# Side-chain replacements in a minibinder against a Falsigemmobacter protein phosphatase

## The starting design

The starting design was a 91-residue minibinder modelled against a protein phosphatase from Falsigemmobacter. No experimental measurements were used, and all structures and effects on binding were computational predictions.

Target sequence: MLEVAGGRLSLSPLPVGEGAEALAAAGAGWLLSLTEPEEERRRGLADLDARVARAGLRHLRLPIRDYDVPEGPVPVLAEAFEHLRGGGHLALHCMGGCGRSGMIALRLMRMAGEESAAALARLREVRPCAIETAAQLDWALAD

Starting binder sequence: KRILNLEEIREKLEEKEDKPPYSLSKEYRYDEDDDEPKMVTIDLIKEDDVWHLLIWFYPAEDPDKKLDGYTYKLKDMSFEEVIDFIEKVLE

Structure prediction before any mutation:
Amino acid sequence: MLEVAGGRLSLSPLPVGEGAEALAAAGAGWLLSLTEPEEERRRGLADLDARVARAGLRHLRLPIRDYDVPEGPVPVLAEAFEHLRGGGHLALHCMGGCGRSGMIALRLMRMAGEESAAALARLREVRPCAIETAAQLDWALAD
Amino acid sequence: KRILNLEEIREKLEEKEDKPPYSLSKEYRYDEDDDEPKMVTIDLIKEDDVWHLLIWFYPAEDPDKKLDGYTYKLKDMSFEEVIDFIEKVLE
Repeated sequence: MLEVAGGRLSLSPLPVGEGAEALAAAGAGWLLSLTEPEEERRRGLADLDARVARAGLRHLRLPIRDYDVPEGPVPVLAEAFEHLRGGGHLALHCMGGCGRSGMIALRLMRMAGEESAAALARLREVRPCAIETAAQLDWALAD
Repeated sequence: KRILNLEEIREKLEEKEDKPPYSLSKEYRYDEDDDEPKMVTIDLIKEDDVWHLLIWFYPAEDPDKKLDGYTYKLKDMSFEEVIDFIEKVLE
């Protein structure tokens, strides 16, 4: 759990089974899904949207290919960031909760004004697997 | 006492030239009897004339847990000297 912009940020693997309920029970109000629908279907979660809604979570989506970066503007991040600024708890997930989730987490920390190296160290402290490729790190640290 | 291919790590870092940021992850074990795979992640960011180096160790199958972690600010060092430093930390 990271404190970011006055709110709380957490990283999670794909919420299989009772995973969405577990996120809600941990205090998450919003979930930002970074998986693509095809990889969700391959894991038996074609109904992920329904599961997230039943758990009472606000659901946002930013599909990113595994081991990759966003392909264009990411307006959803401004919305997610405002939830953090309001003191909310935002959960991020991809498949393992490492690469894509770590990249987005670091970007949100930088949007809050945190310095790059200090933010990355704080992220590694709570989620050592965060960020899996140099391209992901470069994207998270870009201006 | 980590079983790590330091030569491979050096070669991977040397391929990157001087274009940070770098992030490299490798699997390792404590010894030949260790059947629990572990990961080391090396992050290297250059800001101004300072290298920020992060080296983190964690279990491959439990990535929420930290086994060990180091952060360094390395001033007035060439990329080659930073690679030499990384190898010494990983020994």

The binder laid three strands against a site made of target helices and loops. Binder P21, in a loop, rested on target L137, D138 and L141, and S23 in the first strand met target L137. From the second strand, T41 contacted target R124, D43 lay against target L120 and formed a salt bridge with R124, and I45 reached target A117 and L141.

Along the binder's third strand, H52, L54, W56 and Y58 followed the target from A117 to C129. In the next binder loop, P63 met target C98 and C129, while D64 and K66 formed salt bridges with target R127 and E125, respectively.

At each step, a script made one replacement in the binder, and the variant was compared with the reference, meaning the best design up to that point.

## D43I

The first step put isoleucine in place of binder D43, the second-strand residue that touched target L120 and paired with target R124. In this variant, the predicted bond with the target was far weaker than in the reference, and the replacement was dropped. No reliable bound arrangement emerged. Isoleucine might suit a neighbouring leucine, but it probably could not substitute for a short side chain holding a negative charge beside the arginine.

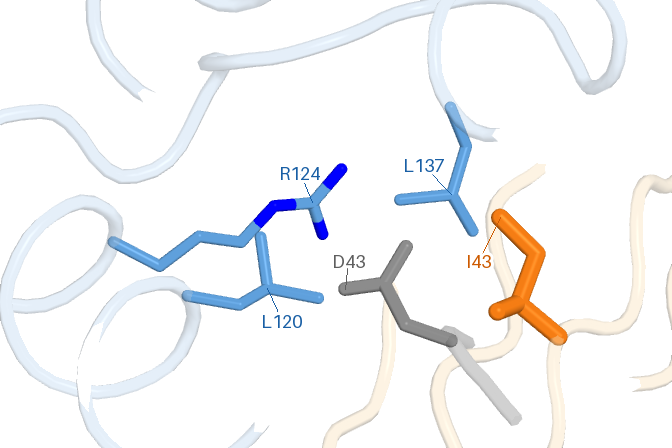
D43I near target L120, R124 and L137, with the old side chain in gray, the new one in orange and target residues in blue. Each close-up shows one of several predicted models, with close polar atoms joined by dashes; the text goes by what most predictions agree on, which may be fewer bonds.

## L54E

Binder L54, which rested on target L120 and A121 from the third strand, was changed to glutamate. This greatly lowered the predicted affinity, and the reference stood. The variant could not be placed on the target with certainty. Leucine likely matched this nonpolar patch in both shape and chemistry, whereas a carboxylate would be costly to shield from water there.

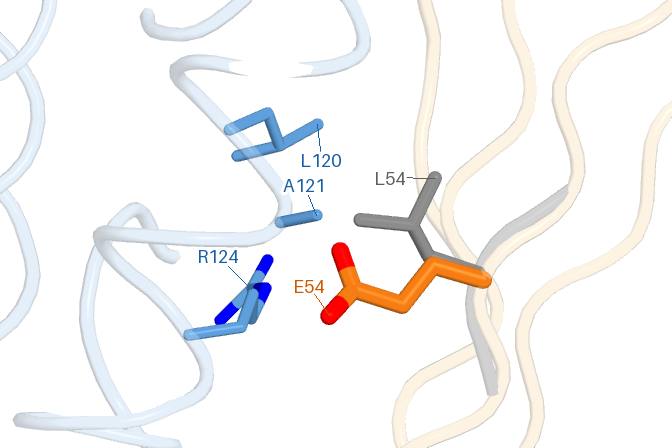
L54E, overlaid on the reference pose, with target L120, A121 and R124.

## D43W

Tryptophan next replaced binder D43, the neighbour of target L120 and salt-bridge partner of target R124. The variant was predicted to bind far less strongly than the reference and was discarded. Its position on the target remained unresolved. The large indole ring offered no charge to the arginine and may also have crowded a space suited to aspartate.

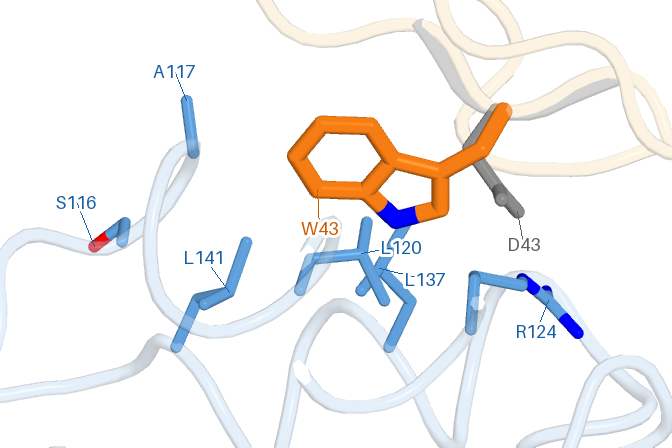
D43W, overlaid on the reference pose, with target S116, A117, L120, R124, L137 and L141.

## H52S

Binder H52, lying against target A117 from the third strand, was shortened to serine. The computed bond with the target was about as strong as in the reference, which was retained. Serine only grazed A117, suggesting that the histidine's fuller contact had contributed little.

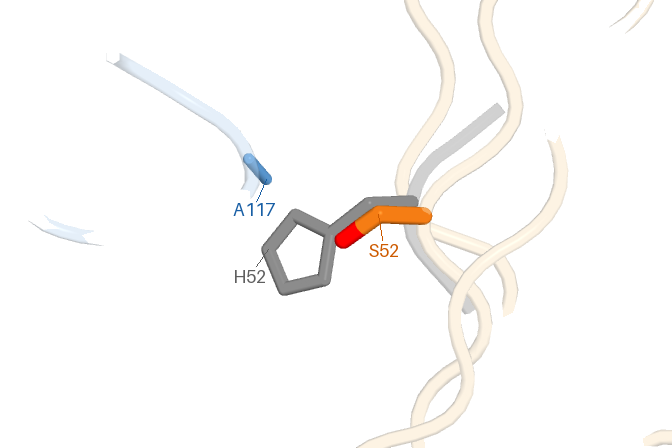
H52S beside target A117.

## E47R

This step reversed the charge of binder E47, a second-strand residue that just brushed target S116 and A117. The replacement lowered the predicted affinity and was not kept. Arginine made only faint contact with target S116 and L141. A less favourable electrostatic balance was possible, but such marginal contacts did not explain the loss.

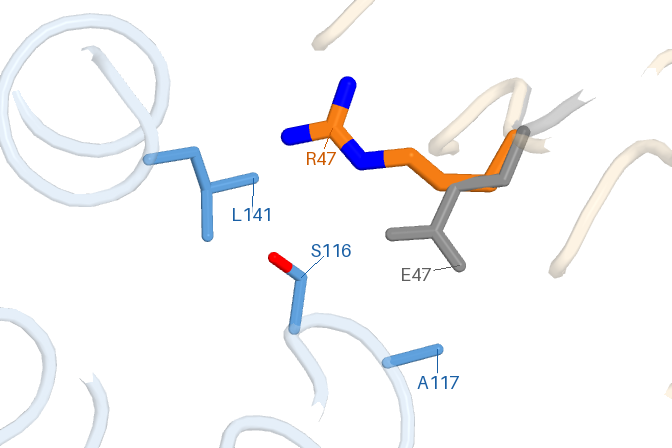
E47R with target S116, A117 and L141.

## W56T

Binder W56, whose ring lay on target R124 and E125 from the third strand, was replaced by threonine. The variant was predicted to bind more strongly and became the new reference.

T56 contacted target P128 instead. Elsewhere, binder I45 gained contact with target S116, and binder K66 with target P128. Removing the bulky ring may have let the surfaces settle together more closely, and threonine's branched side chain is also generally well suited to a strand.

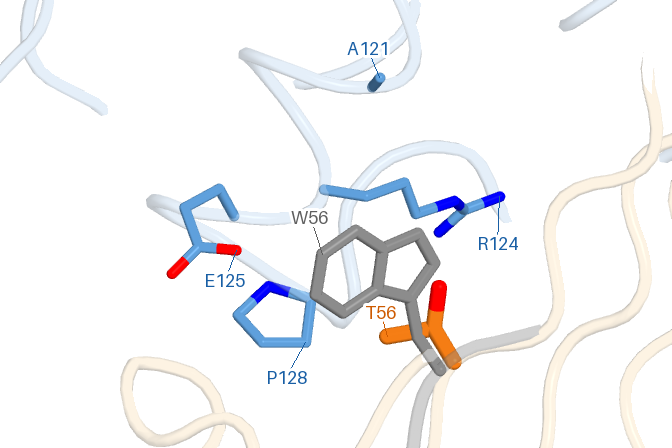
W56T with target A121, R124, E125 and P128.

## K65M

With T56 in place, methionine was substituted for binder K65, a loop residue in glancing contact with target P128. Predicted affinity was essentially unchanged, so the reference kept its lysine. Methionine remained just as peripheral to P128, and the positive charge appeared to be dispensable.

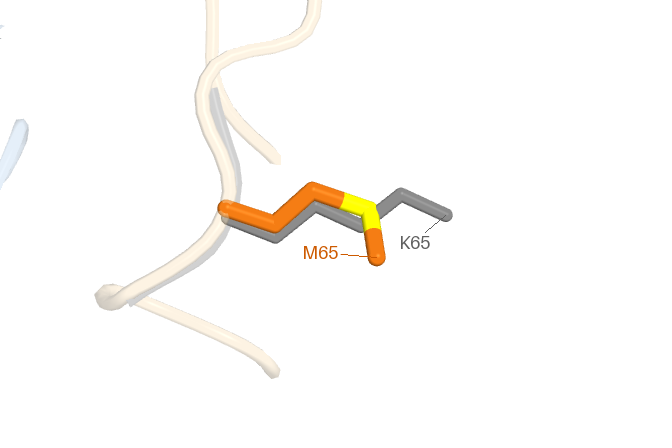
K65M, with no target residue near enough to be drawn.

## Y58Q

Binder Y58, which covered target P128 and C129 from the third strand, became glutamine. The modelled bond with the target was much weaker than in the reference, and the replacement was rejected.

Glutamine still touched both residues and added a hydrogen bond to the backbone of C129, while binder E47 formed another with target S116. However, binder I45 lost its contact with S116, and binder P63 lost target C98. The new hydrogen bonds apparently could not compensate for the broad aromatic face, a type of surface that often stacks well on proline.

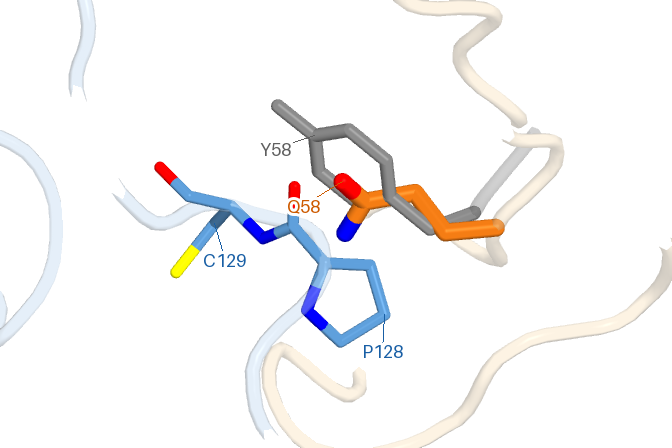
Y58Q with target P128 and C129.

## F79Y

This step added a hydroxyl to binder F79, which lay in the second helix and had no persistent contact with the target. The variant was expected to bind about as strongly as the reference and was not adopted. Tyrosine likewise stayed clear of the interface, consistent with a conservative change away from the site.

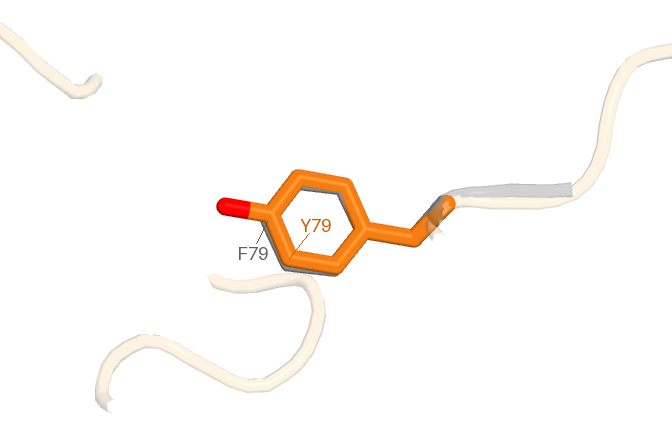
F79Y, with no target residue within drawing range.

## L54Y

Tyrosine was tried in place of binder L54, over target L120 and A121. The predicted bond was far weaker than in the reference, so leucine stayed. The modelling gave no dependable complex. A long, rigid ring with a polar tip probably fitted poorly where leucine had lain against the target helix.

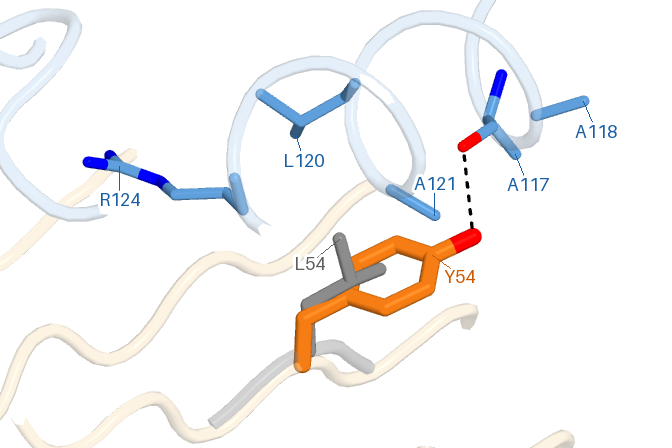
L54Y with target A117, A118, L120, A121 and R124.

## K65T

Binder K65, at the fringe of target P128, was shortened to threonine. This left the computed affinity about the same, and the reference was unchanged. Threonine also only skimmed P128, suggesting that side-chain length mattered little here.

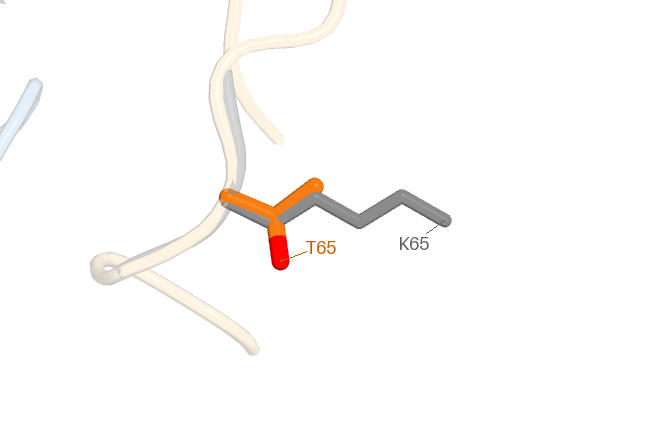
K65T, shown without target residues because none lay close enough.

## D43E

Glutamate replaced binder D43, preserving the charge that paired with target R124 beside L120 while adding a methylene group. The variant was predicted to bind far less strongly than the reference and was set aside. As with isoleucine and tryptophan, no trustworthy bound position was found. Negative charge alone therefore seemed insufficient, and the site probably also required the short reach of aspartate.

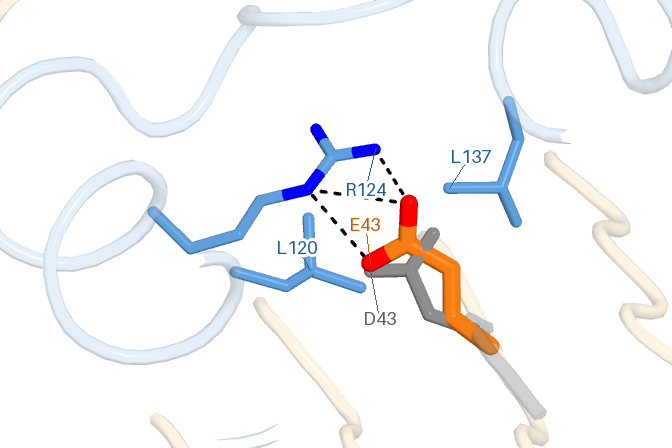
D43E with target L120, R124 and L137.

## Y58E

Binder Y58, resting on target P128 and C129, was exchanged for glutamate. In this variant the computed bond was much weaker than in the reference, and tyrosine was retained. How the variant would sit on the target was left uncertain. Like glutamine, glutamate lacked the ring, and it may have paid a further penalty for bringing charge to a largely nonpolar surface.

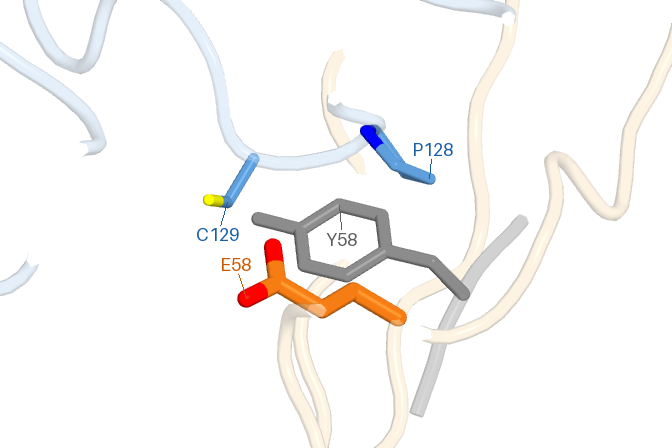
Y58E with target P128 and C129.

## K65R

Arginine was substituted for binder K65, keeping a positive charge on the residue that brushed target P128. The replacement made no appreciable difference to predicted affinity and was not carried forward. Contact with P128 stayed minimal. The similar results for methionine, threonine and arginine suggested that this side chain took little part in the interface.

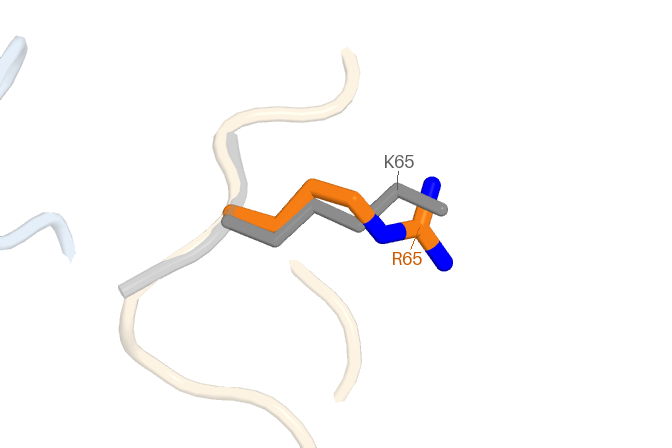
K65R, with no target residue close enough to appear.

## S23L

Binder S23, in the first strand and in contact with target L137, was enlarged to leucine. The variant was predicted to bind more strongly than the reference and took its place, now carrying W56T/S23L.

Leucine kept the contact with L137 and extended it to target I131, E132, T133 and A134, where a loop led into a helix. Serine had apparently left room unused, and the larger hydrophobic side chain probably gained by burying nonpolar surface around I131, A134 and L137.

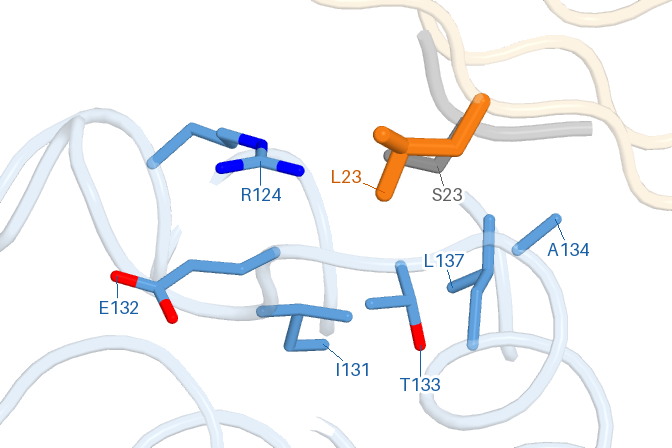
S23L with target R124, I131, E132, T133, A134 and L137.

## D34P

Proline replaced binder D34, a loop residue without lasting contact with the target. The predicted bond was about as strong as in the reference, which remained in place. Proline did not engage the target either. Binder D64 lost its close packing against target R127, but neither this nor the more constrained backbone had an evident net effect.

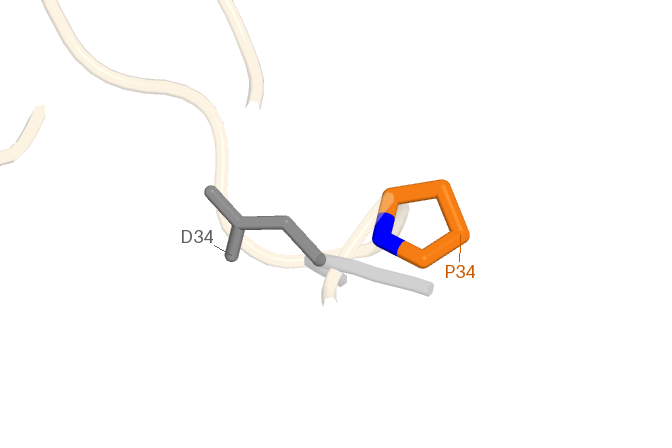
D34P, with no target residue near enough to be shown.

## Y58L

Binder Y58, over target P128 and C129, was changed to leucine. This sharply lowered the predicted affinity, and the replacement was dropped.

Leucine still met both residues, but packing was lost between binder P21 and target D138, binder D64 and target R127, and binder K66 and target E125. Binder E47 also came close to the like charge of target E115. Together with the glutamine and glutamate variants, this suggested that hydrophobicity was not enough, and that the tyrosine's size and flat shape helped seat the wider interface.

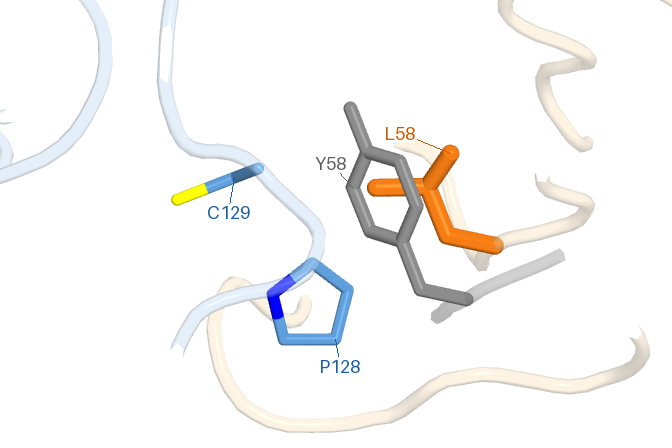
Y58L with target P128 and C129.

## L54F

Phenylalanine was placed at binder L54, the residue lying on target L120 and A121. The variant was expected to bind far less strongly than the reference and was not kept.

The ring retained those contacts and reached target A117, but binder I45 lost its contact with target L141. The extra bulk may have displaced the neighbouring strand. Since phenylalanine has neither the charge of glutamate nor the hydroxyl of tyrosine, shape appeared to matter here as well as nonpolar character.

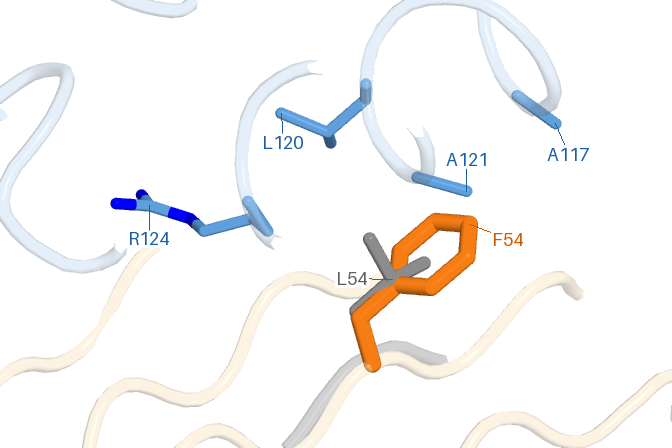
L54F with target A117, L120, A121 and R124.

## The final design

The best design overall was W56T/S23L. It was predicted to bind far better than the starting design, and its interface was modelled with confidence.

Final binder sequence: KRILNLEEIREKLEEKEDKPPYLLSKEYRYDEDDDEPKMVTIDLIKEDDVWHLLITFYPAEDPDKKLDGYTYKLKDMSFEEVIDFIEKVLE

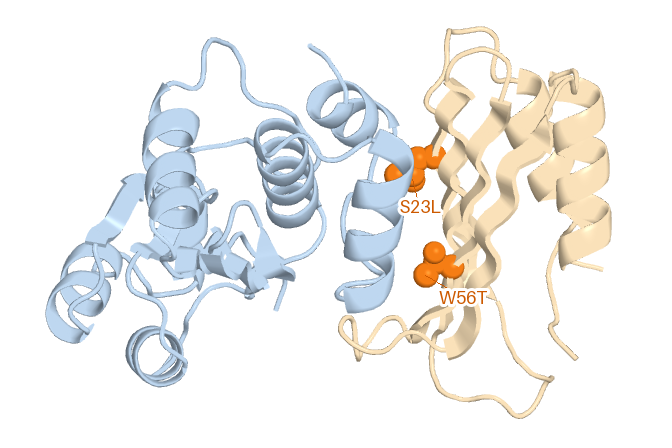
The final complex, with the target in pale blue, the binder in pale orange and the side chains that differ from the start as orange spheres.

## What the target wanted from a binder

The predictions favoured a closely fitted strand surface, with binder positions 43, 54 and 58 the most sensitive of those tested. Position 43 called for aspartate beside target R124 and L120, position 54 for leucine on target L120 and A121, and position 58 for the tyrosine ring over target P128 and C129. Size was best judged locally: a small threonine was preferred to tryptophan at position 56, whereas leucine was preferred to serine at position 23, facing target I131 to A134 and L137.

Binder P21, T41, I45 and P63 supplied further packing, and D64 and K66 formed salt bridges with target R127 and E125, although none of these was tested by replacement. Binder positions 34, 52, 65 and 79 tolerated the changes tried but offered no predicted gain.

The predictions argued against lengthening or neutralising binder D43, putting a charge or an aromatic ring at position 54, and removing the ring at position 58. To a lesser degree, they also disfavoured arginine at position 47. An added hydrogen bond or contact was not enough when the surrounding fit was disturbed.